# Substitutions at a nanobody paratope facing the BspC domain

A tryptophan on a β-strand is the most distinctive residue of the site studied here: a broad aromatic surface with charged neighbours of both signs. It belongs to a BspC domain-containing protein from Hyphomicrobiales, of which the sequence below may be a single domain. The binder is a nanobody, a single antibody domain that meets its target mainly through three loops, CDR1 to CDR3. Both the structures and the outcomes in this section are computed, the latter judged from the modelled interface, and nothing here is measured.

Target sequence: MKSMRLLMITAIALASVSGPSRAEAPPRKSADYKGNYRTLVKDQHASPQIADCIATGHDLVKKSRAFDRLGFTDSDVKGTKVKRQTGTFSPADRSVVSTIVSVPGQARMRSGSVDWTDITLRCGFRKDSLRAIEIKPKAR

Starting nanobody sequence: QVQLVESGGGLVQAGGSLRLSCAASGFTVSTYNIYWYRQAPGKEREWVAAILAIFGGAEYADSVKGRFTISRDNAKNTVYLQMNSLKPEDTAVYYCYVRASGRYWGQGTQVTVSA

Backbone model:
Amino acid sequence: MKSMRLLMITAIALASVSGPSRAEAPPRKSADYKGNYRTLVKDQHASPQIADCIATGHDLVKKSRAFDRLGFTDSDVKGTKVKRQTGTFSPADRSVVSTIVSVPGQARMRSGSVDWTDITLRCGFRKDSLRAIEIKPKAR
Amino acid sequence: QVQLVESGGGLVQAGGSLRLSCAASGFTVSTYNIYWYRQAPGKEREWVAAILAIFGGAEYADSVKGRFTISRDNAKNTVYLQMNSLKPEDTAVYYCYVRASGRYWGQGTQVTVSA
């Protein structure tokens, strides 16, 4: 198949990279990670991957330029979507993952006009290993 | 059926205190994030405080930190904003807000702080 340029037709849309959303390698786990993970599993009955995603998201947000806090509800945990299909994490992060966990939530914007906005926390796993994570603002 | 009703506003002298209530129906306050916002005349609405469901913390805007306390009473399905050491700059309409199946605002309660 000589259709490498086939995907170029669609993938070259390049418009895929436009928001403040940026996928990153997972941050080093903080001292809070273990407690947060345990709480999610025990109190919210989150699966290991969902708990890992949310607990890692709380570490990620500490380094975010746009946000300084995440907020999740019980219904956000229950409404988490898990897609088990091998593919790339995003147009901007071509990491190959086998599972994408998408958690709805809210994030507090950093200083200045401090406010809360809707986001999706996306986590890409390769098997059981978290490979990519992003805090994606929800379109209006 | 989600509804939020604020109460407890009024006129108070600087340095005084008020306690605002946000009575909720159509959802359980303990499982959602509940927010207080305020809007002074001619100004943009600004976030004041939040009480979070998961990892249960209270969060505050810098301008009210140390003076305001958000809490909830699950039996009454109500969220409170205790406002101490009030300043004229705190004069505004105060709103509670929830994101549930949609985005819901109360009608607001007026707080006026006189010098």
């Amino acid at each position: 198949m000589k259709s490498m340029r086939l995907l170029m037709i669609t993938a070259i849309a390049l418009a895929s990279v436009s928001g403040p959303s940026r996928a990153e390698a997972p941050p080093r786990k903080s001292a809070d990670y273990k407690g947060n993970y345990r709480t999610l599993v025990k109190d919210q009955h989150a699966s290991p991957q969902i708990a890992d995603c949310i607990a890692t998201g709380h570490d990620l947000v500490k380094k975010s330029r746009a946000f300084d806090r995440l907020g999740f509800t019980d219904s956000d945990v229950k409404g988490t979507k898990v897609k088990r299909q091998t593919g790339t994490f995003s147009p901007a992060d071509r990491s190959v993952v086998s599972t994408i966990v998408s958690v709805p939530g809210q994030a507090r914007m950093r200083s200045g006009s401090v406010d809360w906005t809707d986001i999706t926390l996306r986590c890409g796993f390769r098997k059981d290993s978290l490979r990519a994570i992003e805090i994606k603002p929800k379109a209006r | 059926q989600v509804q939020l009703v604020e109460s407890g506003g009024g006129l108070v002298q600087a340095g005084g205190s008020l306690r605002l209530s946000c009575a909720a129906s159509g959802f359980t306050v303990s499982t959602y994030n509940i927010y207080w916002y305020r809007q002074a005349p001619g100004k943009e609405r600004e976030w004041v405080a939040a009480i979070l469901a998961i990892f249960g913390g209270a969060e505050y805007a810098d301008s009210v930190k140390g003076r305001f306390t958000i809490s909830r009473d699950n039996a009454k399905n109500t969220v409170y904003l205790q406002m101490n050491s009030l300043k004229p700059e705190d004069t505004a309409v105060y709103y509670c807000y929830v994101r549930a199946s949609g985005r819901y605002w109360g009608q607001g309660t007026q707080v006026t702080v006189s010098a």

Residues are numbered sequentially along each chain, not by an antibody scheme. The tryptophan is target W116. In the starting model, binder Y35, W47, A50 and L52 all lie against it. To one side, binder E59 forms salt bridges with target R69 and R108; to the other, binder R99 and R103 pair with target acids, R99 with D76 and D118, R103 with D118. At the far end of CDR2, binder I54 rests on target Q44, F72 and T73, and binder F55 sits among N36, T39, L40 and H58. Each design below changes the incumbent, the best design so far, and replaces it only if predicted to be better.

## Y35R

I'd call Y35R a clear loser for binding the target, as predicted. Y35, in CDR1, hydrogen-bonds to target Q106 and lies against W116 in the incumbent. The arginine that replaces it has no reliably modelled position, so neither contact can be counted on. A likely reason is that a long, charged side chain is poorly suited to a place beside the tryptophan that an aromatic ring had filled. The incumbent keeps Y35.

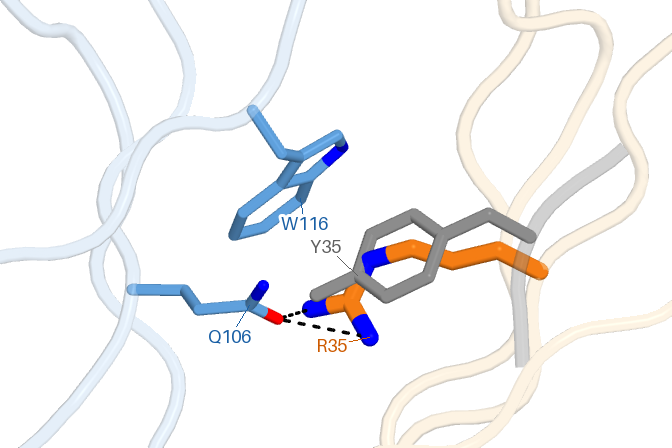
Close-up of Y35R with target residues Q106 and W116, the old side chain in gray, the new one in orange and the target in blue. In every panel, a dashed line is a polar contact in that particular model; the text goes by what most predictions agree on, which may be fewer bonds.

## A53M with R103N

Carrying A53M and R103N, the complex with the target is predicted to be less stable than the incumbent. A53, in CDR2, makes only slight contact with target F72 and T73; M53 reaches further and rests on T73 and D74. R103, in CDR3, loses its salt bridge with target D118, since N103 makes no lasting contact. T31 also leaves D74. The lost charge pair may outweigh the added methionine contact, but the two substitutions come together and neither can be blamed alone. Neither is carried forward.

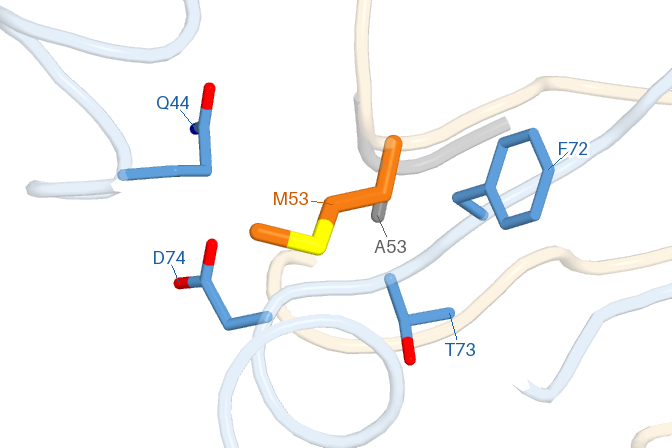
Close-up of A53M with target residues Q44, F72, T73 and D74.

## A100G with R103K

The A100G and R103K substitutions together are predicted to boost affinity for the target. K103 keeps the salt bridge with target D118, as expected of one positive side chain replacing another. G100, a neighbour in CDR3, gains a light touch on T73 and S75, where A100 had no steady contact. Around them, A53 now rests on T73, R99 on G105, and the backbone of S101 hydrogen-bonds to S75. These gains may account for the improvement, though the pair cannot be separated. Both substitutions enter the incumbent.

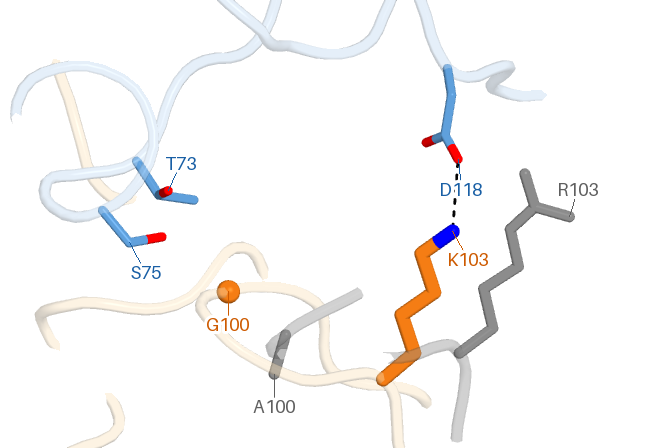
Close-up of R103K and A100G with target residues T73, S75 and D118.

## F55Y

For the F55Y variant, the predicted binding affinity declines sharply. F55, in CDR2, sits against target N36, T39, L40 and H58. Y55 keeps N36 and H58 but loses T39 and L40. The design also gives up A53's contact with T73, R99's with G105 and the S101 backbone hydrogen bond to S75. The tyrosine differs from phenylalanine only by a hydroxyl, so the added polarity probably sits badly beside L40. F55 stays in the incumbent.

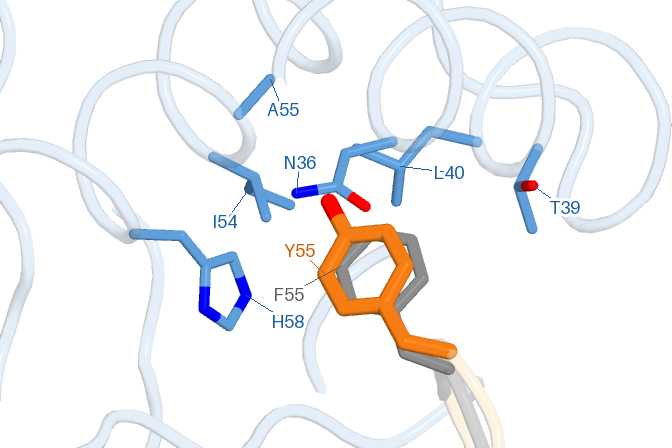
Close-up of F55Y with target residues N36, T39, L40, I54, A55 and H58.

## Y32Q with L52P

I'd call the pair Y32Q and L52P a heavy loser for binding the target, on the prediction. Y32, in CDR1, only grazes target T73, whereas L52, in CDR2, lies against W116. Neither replacement is placed reliably in the model, so the leucine's contact with the tryptophan can no longer be relied on. Proline restricts the backbone and offers a smaller side chain than leucine, which could disturb this part of CDR2. Still, the design does not show how much each substitution contributes. The incumbent is unchanged.

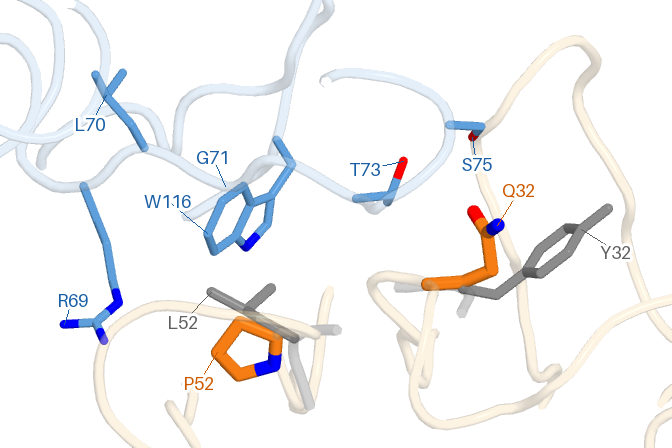
Close-up of L52P and Y32Q with target residues R69, L70, G71, T73, S75 and W116.

## R99L

Carrying R99L, the complex with the target is predicted to be far less stable than the incumbent. R99, in CDR3, forms salt bridges with target D76 and D118 and also rests on G105 and Q106. L99 keeps only the contact with Q106. Elsewhere, A53 leaves T73 and the S101 backbone loses its hydrogen bond to S75. The inference is simple: leucine has no charge with which to answer two target acids. R99 is retained.

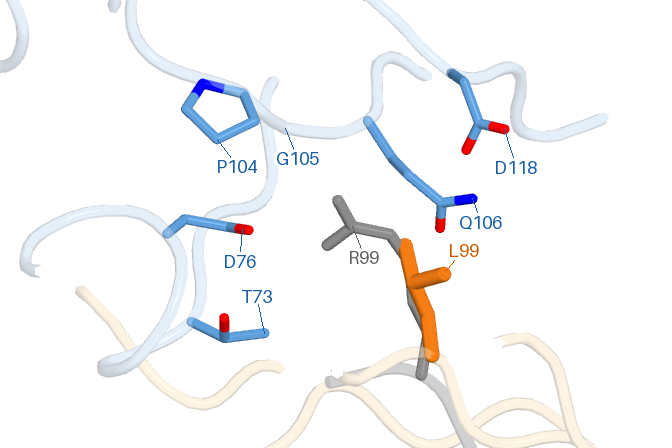
Close-up of R99L with target residues T73, D76, P104, G105, Q106 and D118.

## T31H

The T31H substitution is predicted to compromise affinity for the target. At position 31 itself, in CDR1, little changes: threonine and histidine alike make light contact with target T73 and D74. The differences lie elsewhere, where N33 leaves T73 and R99 loses both its salt bridge with D76 and its contact with G105. The larger histidine may unsettle its surroundings, but its own contacts do not explain the result. T31 remains in the incumbent.

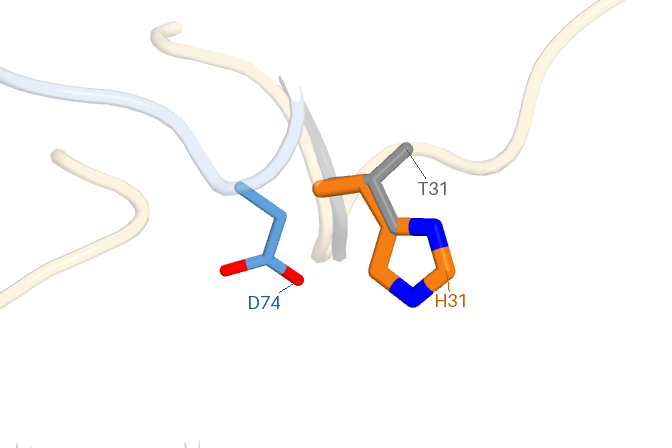
Close-up of T31H with target residue D74.

## N33D with E59T

For the variant carrying N33D and E59T, the predicted binding affinity falls steeply. In the incumbent, N33 of CDR1 rests on target T73, while E59 of CDR2 contacts R69 and W116 and forms salt bridges with R69 and R108. Neither D33 nor T59 has a dependable position in the model. Threonine cannot replace the glutamate's negative charge opposite two arginines, a likely part of the loss; D33 meanwhile adds a negative charge in a region that already holds target D74. The design does not separate the two effects, and neither substitution is kept.

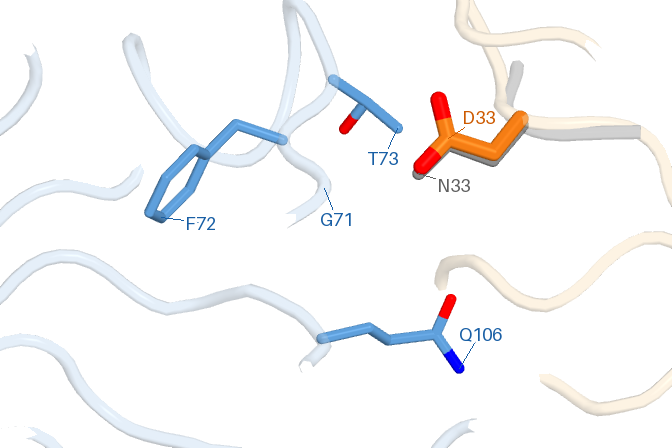
Close-up of N33D, laid onto the earlier design's pose, with target residues G71, F72, T73 and Q106.

## Y32S

I'd call Y32S a winner for binding the target, as a prediction. The direct contact hardly alters, since Y32 and S32 both just graze target T73. The model even loses two contacts elsewhere: A53 no longer rests on T73, and the S101 backbone no longer hydrogen-bonds to S75. The listed contacts therefore do not explain the gain. One possibility is that a large aromatic ring earns little at this edge of CDR1, so a small polar side chain costs nothing there. S32 joins the incumbent.

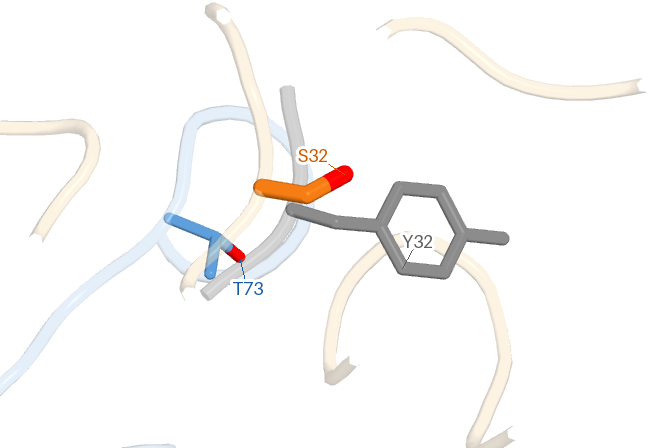
Close-up of Y32S with target residue T73.

## L52F

Carrying L52F, the complex with the target is predicted to be much less stable than the incumbent. F52 makes more direct contact than L52 does, touching target R69 and G71 as well as W116. Yet its neighbours pay for it: A50 and E59 both lose their contact with the tryptophan. The bulkier ring probably crowds a place that leucine fills without displacing other residues. L52 stays.

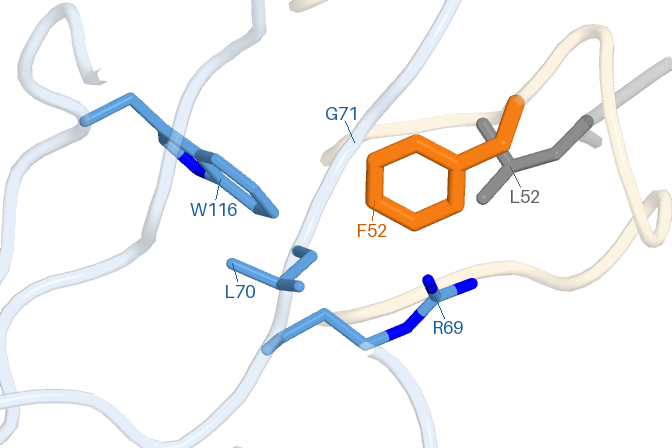
Close-up of L52F with target residues R69, L70, G71 and W116.

## L52E with G100Q

The L52E and G100Q substitutions are together predicted to compromise affinity for the target severely. L52 rests on target W116, and G100 lightly touches T73 and S75; neither E52 nor Q100 is modelled with any certainty. Exchanging a nonpolar side chain for a charged one against the tryptophan is a plausible cause. The longer glutamine in CDR3 may contribute too, and this design cannot tell the two apart. The incumbent keeps L52 and G100.

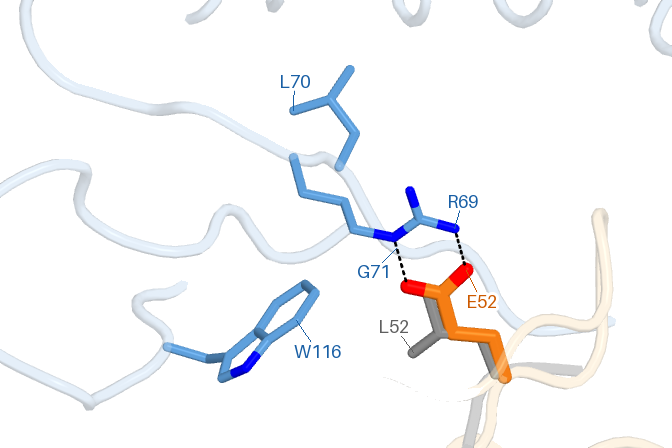
Close-up of L52E with target residues R69, L70, G71 and W116.

## Y35N

For the Y35N variant, the predicted binding affinity holds steady. This is surprising from the contacts alone. N35 loses the hydrogen bond to target Q106 and keeps only a faint touch on W116, while A50 leaves the tryptophan altogether. The contacts do not explain why so little is lost. They do suggest that the fault with arginine at this position was its charge or length, not simply the absence of tyrosine. With no predicted gain, Y35 stays.

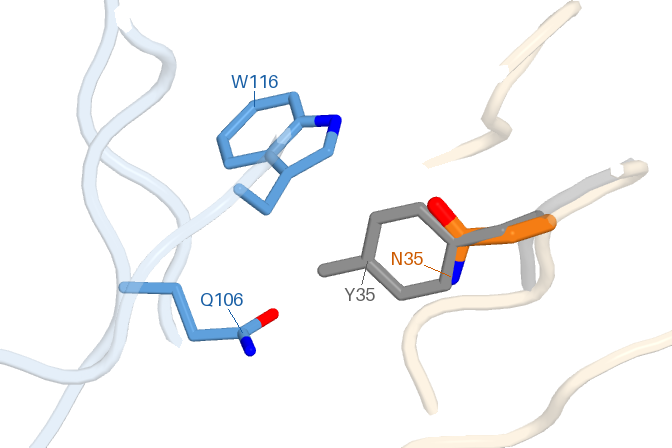
Close-up of Y35N with target residues Q106 and W116.

## Y35I with G57W

I'd call the pair Y35I and G57W neutral for binding the target, by prediction. I35 gives up the hydrogen bond to Q106 but still rests on W116, as a nonpolar side chain can. In CDR2, G57 only brushes target R69, whereas W57 settles against H58 and R69. Elsewhere, N33 gains a hydrogen bond to Q106, the W47 side chain gains one to the backbone of V114, and A53 returns to T73. These gains may offset the lost tyrosine contact, but they bring no net advantage. Neither substitution is carried forward.

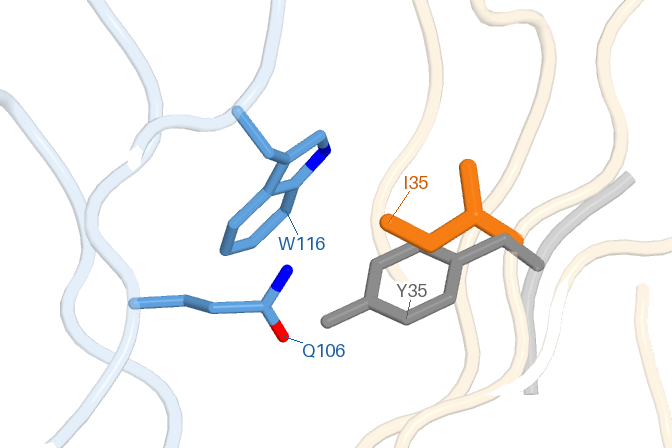
Close-up of Y35I with target residues Q106 and W116.

## L52Y

Carrying L52Y, the complex with the target is predicted to be far less stable than the incumbent. L52's contact with target W116 gives way to a tyrosine whose position the model cannot settle. As with phenylalanine, the likely problem is a ring too bulky for this part of CDR2. L52 is kept again.

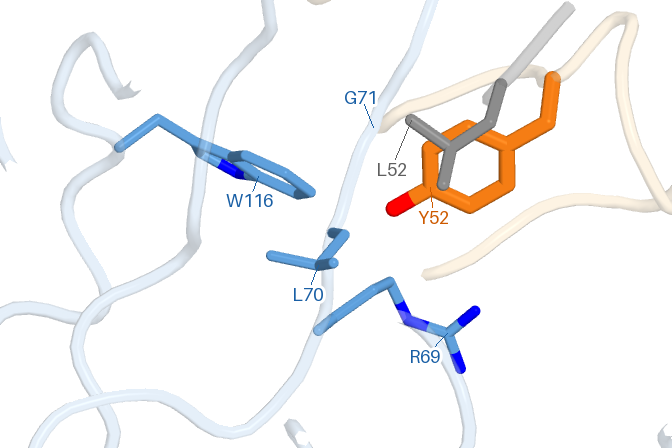
Close-up of L52Y with target residues R69, L70, G71 and W116.

## T31S with F55A

The T31S and F55A substitutions, taken together, are predicted to compromise affinity for the target. S31 still rests on target D74 and adds a hydrogen bond between the two backbones. A55 keeps N36 and H58 but loses T39 and L40. Alanine is probably too small to reach that far, which makes the change at 55 the likelier source of the loss, though the pair leaves this unproven. The incumbent retains T31 and F55.

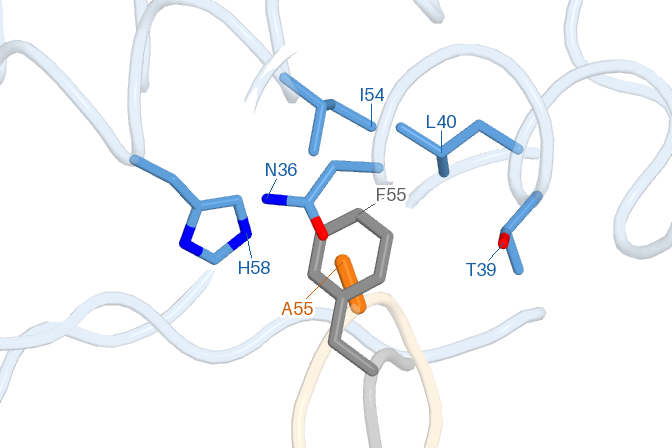
Close-up of F55A with target residues N36, T39, L40, I54 and H58.

## F55L

For the F55L variant, the predicted binding affinity improves. L55 keeps the contacts of F55 with target N36, T39 and L40, giving up only H58. Its backbone also hydrogen-bonds to Q44 and R69, and the backbone of A53 to Q44. Next to it, binder I54 extends its contacts to D74 and V77. Leucine is nonpolar, like phenylalanine, but without the flat ring, and it seems to suit T39 and L40 while letting CDR2 sit closer to its neighbours. L55 enters the incumbent.

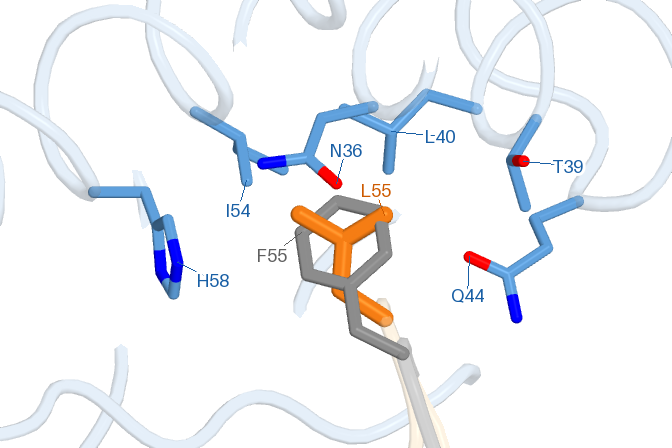
Close-up of F55L with target residues N36, T39, L40, Q44, I54 and H58.

## S101G

I'd call S101G neutral for binding the target, as modelled. S101 in CDR3 touches target S75 only lightly, and G101 does the same. Removing so small a side chain from so slight a contact would be expected to change little. S101 stays in the incumbent.

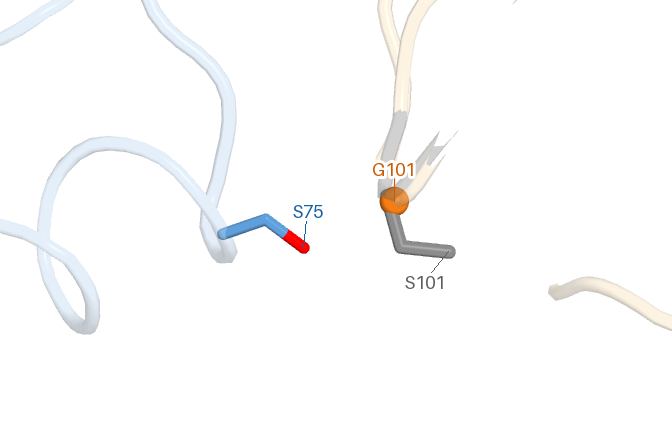
Close-up of S101G with target residue S75.

## I54F with G56P

Carrying I54F and G56P, the complex with the target is predicted to be less stable than the incumbent. F54 preserves every contact of I54, with target Q44, F72, T73, D74 and V77, including the backbone hydrogen bond with F72. P56 exchanges a slight touch on R69 for contact with Q44, and E59 gains contact with R108. The one recorded loss is the L55 backbone hydrogen bond to Q44. That loss may matter, perhaps through proline's stiffness, but the contacts give no full explanation and the pair is not resolved. I54 and G56 remain.

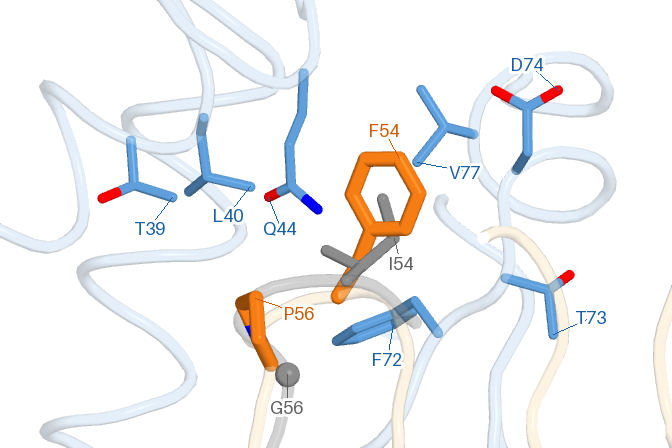
Close-up of I54F and G56P with target residues T39, L40, Q44, F72, T73, D74 and V77.

## The resulting design

The best design overall is the one formed by F55L on top of the earlier gains. It differs from the start by Y32S, F55L, A100G and R103K, and is predicted to bind far better than the starting nanobody, with an interface modelled confidently.

Final nanobody sequence: QVQLVESGGGLVQAGGSLRLSCAASGFTVSTSNIYWYRQAPGKEREWVAAILAILGGAEYADSVKGRFTISRDNAKNTVYLQMNSLKPEDTAVYYCYVRGSGKYWGQGTQVTVSA

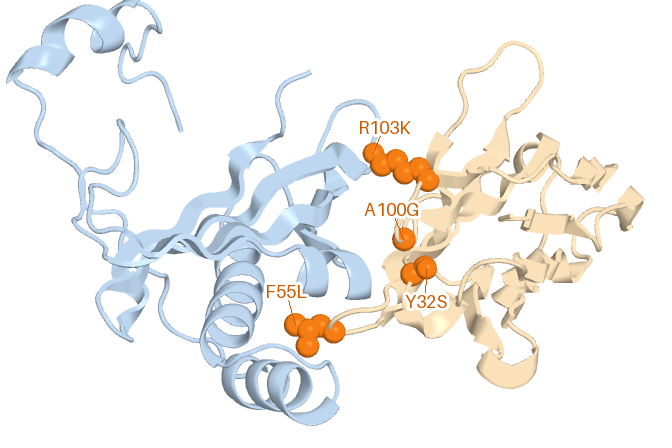
The whole final complex, with the target in pale blue, the binder in pale orange and the side chains that differ from the start as orange spheres.

## What this target wants from a binder

The predictions favor a nonpolar CDR2 centred on target W116 and flanked by charges that answer the target's own. Binder position 52 is the strictest: leucine suits W116, phenylalanine and tyrosine are heavily disfavored, and proline and glutamate fail in company with other substitutions. Position 55 favors a nonpolar side chain of middling size against T39 and L40. Leucine is preferred to phenylalanine, tyrosine adds unwelcome polarity, and alanine looks too small, though it was tried only alongside T31S. Isoleucine at 54 is worth keeping, since its one replacement fared worse, in a pair.

Charge should be matched on both sides. A positive side chain at 99 answers D76, and one at 103 answers D118; losing the charge at 99 is clearly costly, while at 103 the evidence comes from paired substitutions. A glutamate at 59 faces R69 and R108, and its loss, seen only together with N33D, coincides with a large decline.

Other positions are more forgiving. Position 35 appears to accept asparagine, and isoleucine when paired with G57W, but not arginine. Position 32 favors a small serine over tyrosine, and serine or glycine serves equally at 101. At 31, threonine is the safer choice over histidine. The things to avoid are bulk or charge at 52, polarity at 55, and the loss of the positive charge at 99.